# Nanobody mutations against an Entotheonella Rho termination factor N-terminal domain-containing protein

Target sequence: MDLSELQRLTVVKLREEALKHQSITGVNGMNKEQLIEALAPVFGIDLEAETRAIKERLAESKGVLKKEIAKLKGERNAALEDHDQDGFDQARKEIKRRKRRLRHMLKAGTV

Starting nanobody sequence: QVQLQESGGGLVQAGESLRLSCAASGGTDSLQRMGWFRQAPGKEREFVASILVHLGDTYAMDFVKGRFTISRDNSKNTLYLQMNSLKPEDTAVYYCAALKKISLFLRESEADYWGQGTQVTVSS

Structure prediction before any mutation:
């Protein structure tokens, strides 16, 4: 059983599974999240590694956005040189959208 | 502060669809995970589905698998729950919730913000 499967189970089913394991005590007083945390080591699930993977993916996504912004700035500048008003306006719009998203993602790392 | 406002609830027949919305306003830049809970009459509030705000990964309970879809429009700071093939047992008040920290779960006890709820009633 993997983390995705555990997360989809009800509290009742998680309690049923936890009660099979002598290493887990206080099962009836546990909520869903406590049950998953107790069951994770039983199924060889490293919850800290799963959390770290989310953080790593977020950092990678920030890098991709930065590269896209740099490329779009080049397209904006080329459109300006070519007197392509539609191309310039579209590139500016795409830059603004990505800068907004990047700003939101940068704040995610401070919490 | 972040404010969450649910809408889109109502009375529908079994088998029909509804789309719930949760508009987020205020300091929404800090949000990491958003999701939906529901509370049926006489029951404890239960988790339904959540989404990672920035990565888009979704998680949903088995009892709604294939019927409900969670999504978010980042440009509007609005969370959605598309509910298809509704059943009478889906009757509940649906709550939007949000979490500021990076976490594997949207825990009811750790959610930083809650909406006031929207009623969904499914008649047979």
């Amino acid at each position: 059983m993997d983390l995705s499967e555990l997360q989809r189970l009800t509290v009742v089913k998680l309690r049923e599974e936890a009660l099979k394991h002598q290493s887990i005590t206080g099962v009836n007083g546990m909520n869903k999240e406590q049950l998953i945390e107790a069951l994770a080591p039983v199924f060889g699930i490293d919850l800290e590694a799963e959390t770290r993977a989310i953080k790593e993916r977020l950092a990678e996504s920030k890098g991709v956005l930065k590269k896209e912004i740099a490329k779009l700035k080049g397209e904006r500048n080329a459109a300006l040189e070519d007197h392509d008003q539609d191309g310039f306006d579209q590139a500016r719009k795409e830059i603004k959208r990505r800068k907004r998203r990047l700003r939101h993602m940068l704040k995610a790392g401070t919490v | 502060q972040v404010q969450l406002q649910e809408s889109g609830g109502g009375l529908v027949q079994a088998g029909e669809s509804l789309r719930l919305s949760c508009a987020a306003s205020g300091g929404t830049d800090s949000l990491q995970r958003m999701g939906w809970f529901r509370q049926a009459p006489g029951k404890e509030r239960e988790f339904v589905a959540s989404i990672l705000v920035h990565l888009g990964d979704t998680y949903a309970m088995d009892f709604v698998k294939g019927r409900f879809t969670i999504s978010r429009d980042n440009s509007k700071n609005t969370l959605y729950l598309q509910m298809n093939s509704l059943k009478p047992e889906d009757t509940a008040v649906y709550y939007c919730a949000a979490l500021k920290k990076i976490s594997l779960f949207l825990r009811e006890s750790e959610a930083d913000y809650w909406g006031q709820g929207t009623q969904v009633t499914v008649s047979s």

The site is mostly helical. The nanobody's CDR1 meets target His104 and Lys107, CDR2 lies against Ile54, Arg57, Leu58 and Met105, and CDR3 reaches from Lys55 across to Glu33, Ile36 and Glu37. Framework residues sit near target Arg8. Numbering is sequential along each chain and follows no antibody scheme.

All structures and binding effects here are a model's predictions, and none has been measured. Each round mutates the running best and is compared with it.

## The binding loops on the helical face

Round 1 pairs I102D with L106Y. Swapped into the running best, they leave predicted binding about the same. The nanobody adopts a different pose, however. Binder Ile102 rests on target Lys55 and Leu58, whereas Asp102 makes a backbone hydrogen bond to Lys71. Binder Tyr106 hydrogen-bonds to target Asp84, replacing a leucine that only grazes Glu33. Neither mutation is kept.

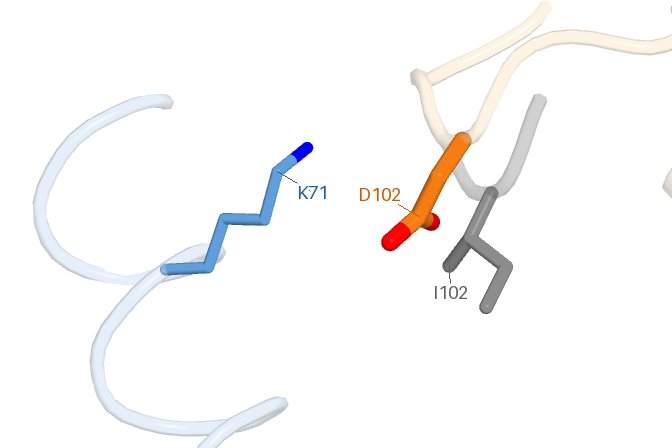
I102D near target Lys71, with the old binder laid onto the new pose, the old side chain gray, the new one orange and target residues blue. Dashes in these pictures mark polar contacts in a single prediction; a bond that most other predictions lack is treated as absent in the text.

In round 2, modeling suggests that D29N with D57N costs affinity. Binder Asn29 still hydrogen-bonds to target His104 but no longer lies against Lys107, and Asn57 loses the salt bridge to target Arg57. Both mutations remove a negative charge beside a basic residue, so either could be responsible. The aspartates stay.

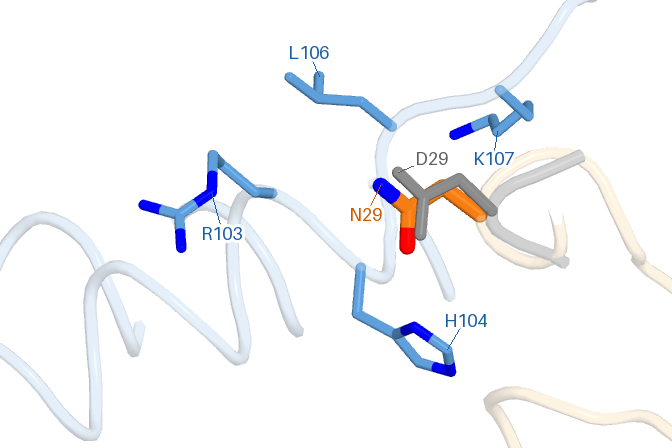
D29N with target Arg103, His104, Leu106 and Lys107.

Round 3 combines H54L and F105M, which appear to boost binding in the model. Binder Leu54 keeps the histidine's contacts with target Leu58, His104 and Met105 and its backbone hydrogen bond to Arg101, and now also packs against that arginine. Leucine plausibly suits this largely nonpolar patch better. Binder Met105 retains target Glu33 and Ile36 but loses Gln7. The gain belongs to the pair, and both are carried forward.

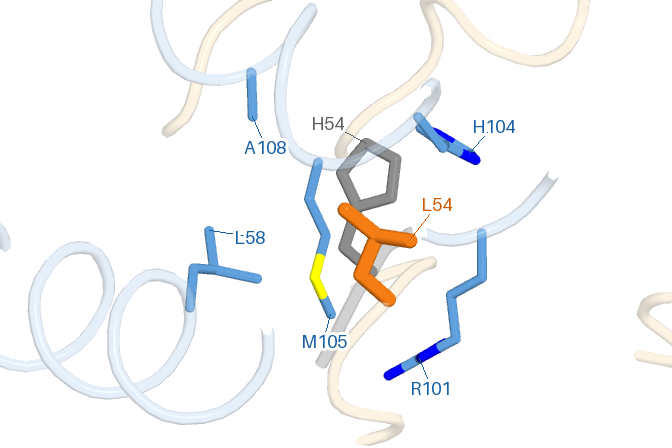
H54L among target Leu58, Arg101, His104, Met105 and Ala108.

Round 4 introduces R107Y alone, and predicted binding improves. Binder Arg107 lies against target Glu33 and forms a salt bridge with Glu37. Tyr107 hydrogen-bonds to Glu37 instead and packs against Glu33, Ile36 and Glu37. A ring that covers nonpolar surface while offering a hydroxyl seems to be worth more here than the charge. The tyrosine joins the running best.

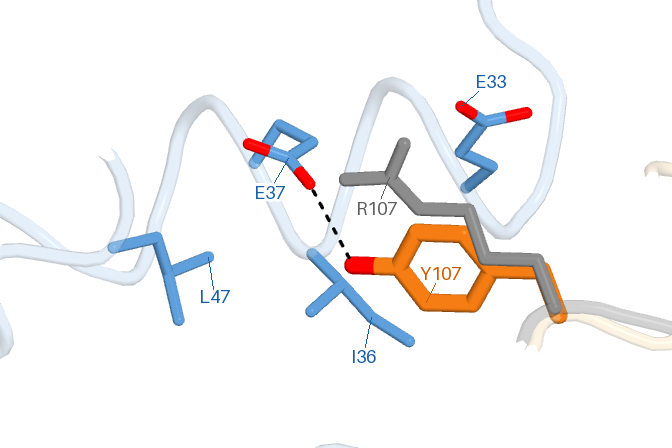
R107Y with target Glu33, Ile36, Glu37 and Leu47, the old binder laid onto the new pose.

## Around target Ile54 and Arg57

In round 5, modeling suggests that L52V with D57K causes a large loss of affinity. The model cannot place this variant reliably, so its contacts are unknown. In the running best, binder Leu52 touches target Ile54 and Asp57 pairs with target Arg57. Valine has less reach and lysine would face a like charge, which may explain the result. Both are discarded.

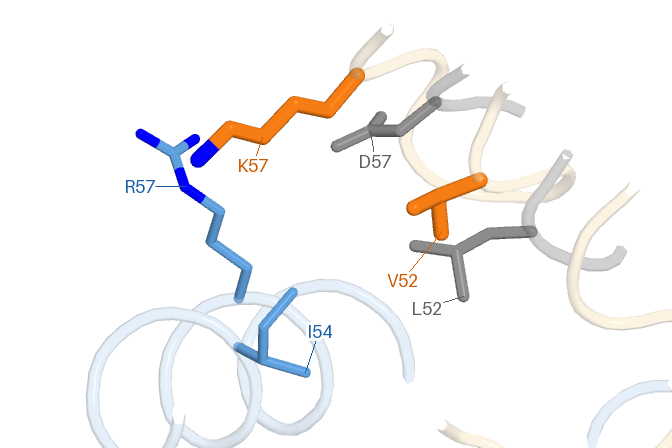
D57K and L52V with target Ile54 and Arg57.

Round 6 makes L55Y and L104I, which appear neutral in the prediction. The pose shifts. Binder Tyr55 leaves the leucine's place on target Arg57 and Leu58, lying against Val64, Leu65 and Glu68 and hydrogen-bonding to Glu68 and Arg98. Binder residue 104 moves from target Glu50 to Ile54 and Val111. The new contacts seem only to offset the old, and the running best stands.

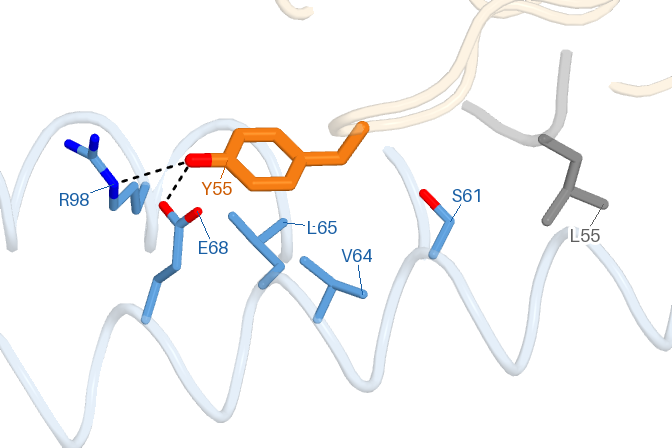
L55Y with target Ser61, Val64, Leu65, Glu68 and Arg98, the old binder laid onto the new pose.

In round 7, I102F is swapped into the running best and impairs predicted binding. Binder Ile102 nestles among target Ile54, Lys55, Leu58 and Ala108. Phe102 keeps Ile54 and Lys55 and gains Thr51, but loses Leu58 and Ala108. The ring probably fits this spot less well than the compact, branched side chain, and isoleucine stays.

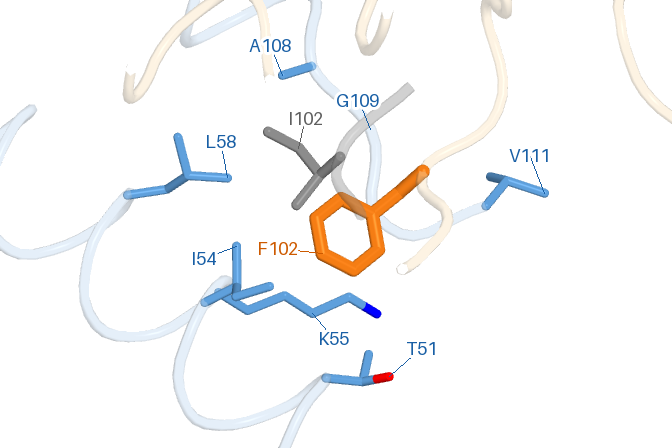
I102F with target Thr51, Ile54, Lys55, Leu58, Ala108, Gly109 and Val111.

## CDR1 at target His104 and Lys107

For round 8, modeling suggests that the binder loses affinity upon D29A. In the running best, binder Asp29 forms a salt bridge with target Lys107. Alanine preserves the backbone hydrogen bond to His104 and still touches Lys107, but gives up the salt bridge and the packing on His104. This single mutation points to a role for the acidic side chain, and it is not kept.

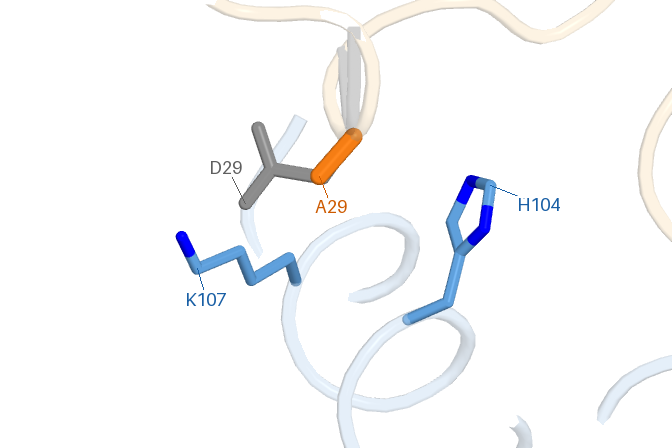
D29A with target His104 and Lys107, the old binder laid onto the new pose.

Round 9 brings D29Y and R33L, which appear to compromise modeled binding. Binder Tyr29 lies against target His104 and Lys107 and keeps the backbone hydrogen bond, yet cannot form the salt bridge. Bulk seems not to replace charge, though R33L may contribute: binder Leu33 has no lasting target contact, and Leu52 comes away from target Ile54. Both mutations are dropped.

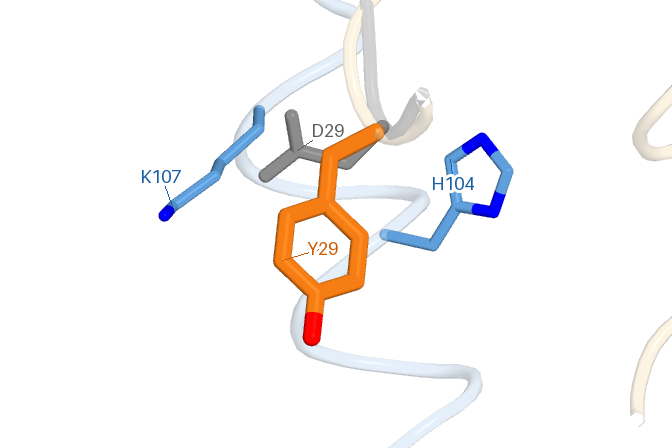
D29Y with target His104 and Lys107, the old binder laid onto the new pose.

## The CDR2 contacts and the acidic patch

In round 10, L54V and S109F together sharply impair predicted binding. Binder Val54 still touches target Leu58, His104 and Met105 but lacks the leucine's backbone hydrogen bond to Arg101. Binder Phe109 settles on target Asn31, where serine only brushes Glu33. Binder Asp29 also switches its salt bridge from target Lys107 to Arg103. These contacts do not fully explain so large a loss, and neither mutation is retained.

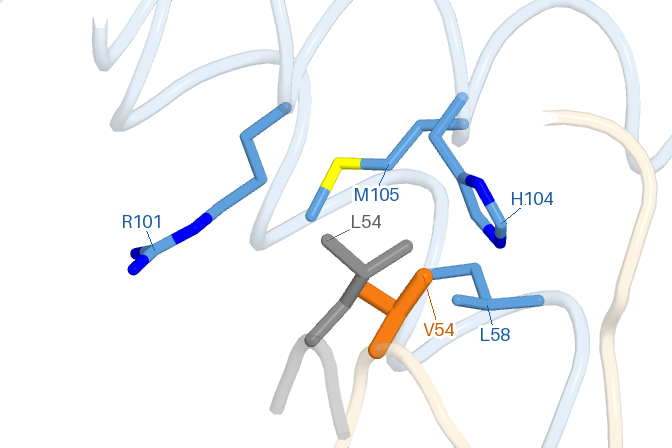
L54V with target Leu58, Arg101, His104 and Met105.

In round 11, modeling suggests a steep fall in affinity upon D57Y and Y107T. No reliable pose emerges. The mutations remove the charge that pairs with target Arg57 and the ring that covers Glu33, Ile36 and Glu37, presumably weakening two separate anchors at once. The running best is unchanged.

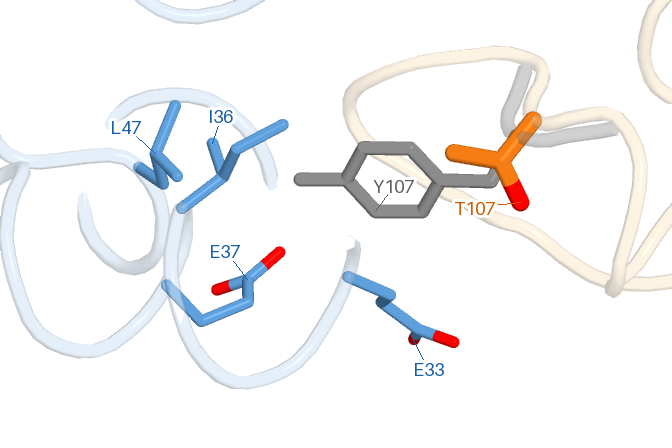
Y107T with target Glu33, Ile36, Glu37 and Leu47, the variant laid onto the earlier design's pose.

Round 12 combines Y59R and E110T, which appear to strengthen binding in the model. Binder Arg59 hydrogen-bonds to target Gln7, as the tyrosine does. Binder Glu110 sits close to the like charge of target Glu33, whereas neutral Thr110 scarcely meets it. Relief of repulsion is a plausible cause, although the mutations are not separated. Binder Leu104 also gains contact with target Ile54. Both mutations are carried forward.

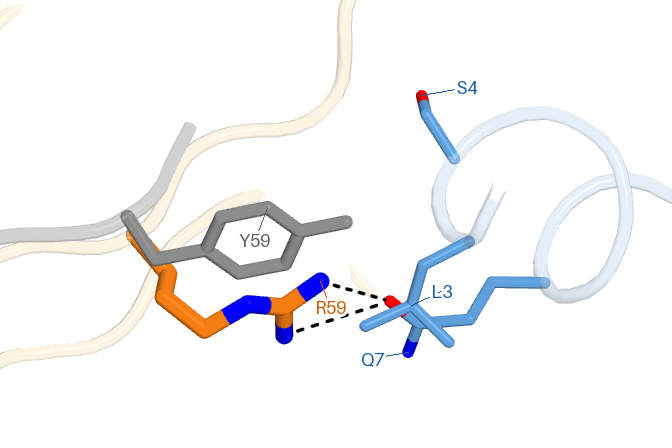
Y59R with target Leu3, Ser4 and Gln7.

In round 13, R59Y and I102F are swapped into the running best and weaken predicted binding. The pose shifts, and binder Tyr59 touches target Gln7 without hydrogen-bonding to it. Binder Phe102 again exchanges target Leu58 and Ala108 for Thr51. Since I102F is unfavorable alone in round 7, this result does not establish a benefit for Arg59. Neither mutation is kept.

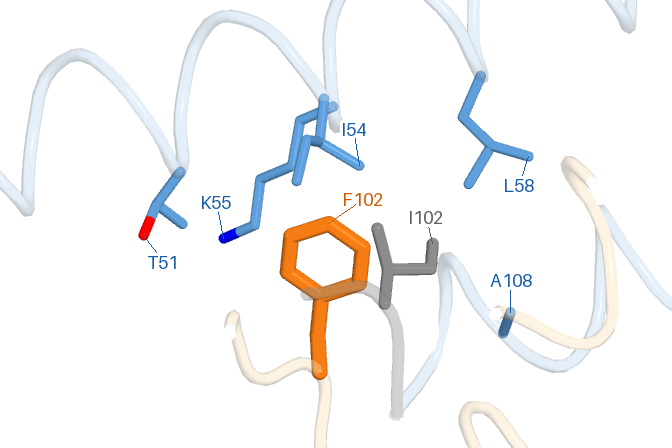
I102F with target Thr51, Ile54, Lys55, Leu58 and Ala108.

## Between target Arg57 and Met105

For round 14, modeling suggests that L54H with D57E lowers affinity. Binder His54 keeps the backbone hydrogen bond to target Arg101 and adds a hydrogen bond to His104, but no longer packs against Leu58 or Arg101. Binder Glu57 preserves the salt bridge to target Arg57, while Asp29 loses its hold on Lys107. The extra hydrogen bond apparently does not repay these losses, and the pair is dropped.

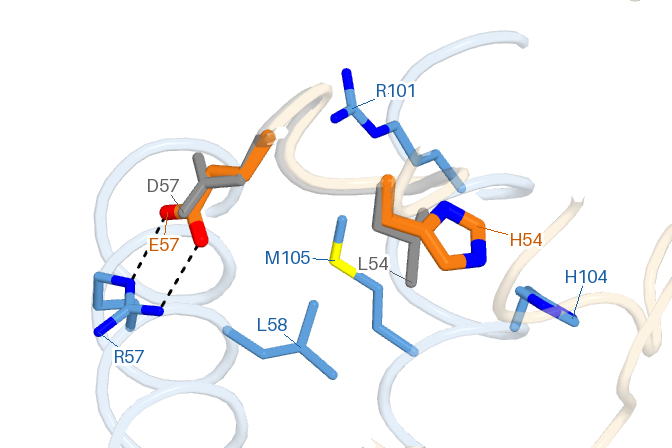
L54H and D57E with target Arg57, Leu58, Arg101, His104 and Met105.

Round 15 makes L54Q and D57Q, which appear to compromise modeled binding severely. Binder Gln54 retains target Leu58 and Met105 but loses Arg101 and His104, and Gln57 cannot form the salt bridge to target Arg57. Binder Asp29 and Leu31 also lose their backbone hydrogen bonds to target His104, so the disruption seems to spread into CDR1. Both mutations are discarded.

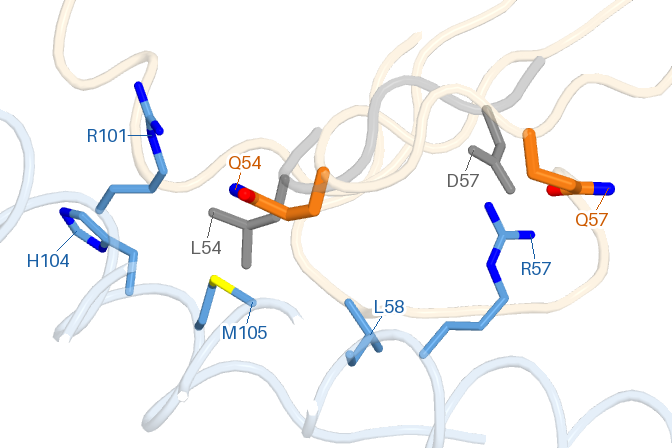
L54Q and D57Q with target Arg57, Leu58, Arg101, His104 and Met105.

In round 16, L54A and Y107R greatly impair predicted binding. Binder Ala54 hardly reaches target Leu58, Met105 or Ala108, and the backbone hydrogen bond to Arg101 disappears. Binder Arg107 regains its salt bridge with target Glu37 but gives up Ile36, and the pose shifts. Reduced nonpolar packing at both positions is the likely cause, and neither mutation is kept.

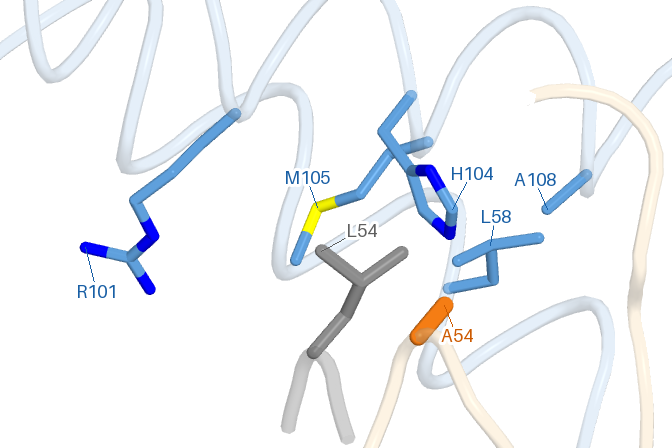
L54A with target Leu58, Arg101, His104, Met105 and Ala108.

## The whole interface

The best design comes from round 12 and carries H54L, Y59R, F105M, R107Y and E110T. It is predicted to bind far better than the starting nanobody, and its interface is modeled with confidence.

Final sequence: QVQLQESGGGLVQAGESLRLSCAASGGTDSLQRMGWFRQAPGKEREFVASILVLLGDTRAMDFVKGRFTISRDNSKNTLYLQMNSLKPEDTAVYYCAALKKISLMLYESTADYWGQGTQVTVSS

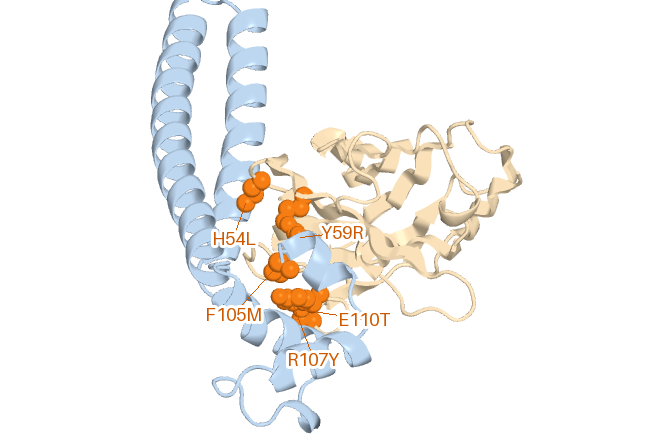
The final complex, with the target pale blue, the binder pale orange and the side chains that differ from the start as orange spheres.

The predictions favor aliphatic side chains on the target's nonpolar patch: leucine at binder position 54 against Leu58, Arg101, His104 and Met105, and isoleucine at 102 against Ile54, Lys55, Leu58 and Ala108. They favor aspartate at binder positions 29 and 57, facing target Lys107 and Arg57, and tyrosine at 107 across target Glu33, Ile36 and Glu37. Binder Arg59, Met105 and a neutral Thr110 belong to the favored design, though none is tested alone.

The predictions disfavor phenylalanine at binder position 102, loss of the acid at 29 and a return to arginine at 107. On the evidence of paired mutations only, they also argue against a smaller or polar residue at 54 and a neutral or positive one at 57.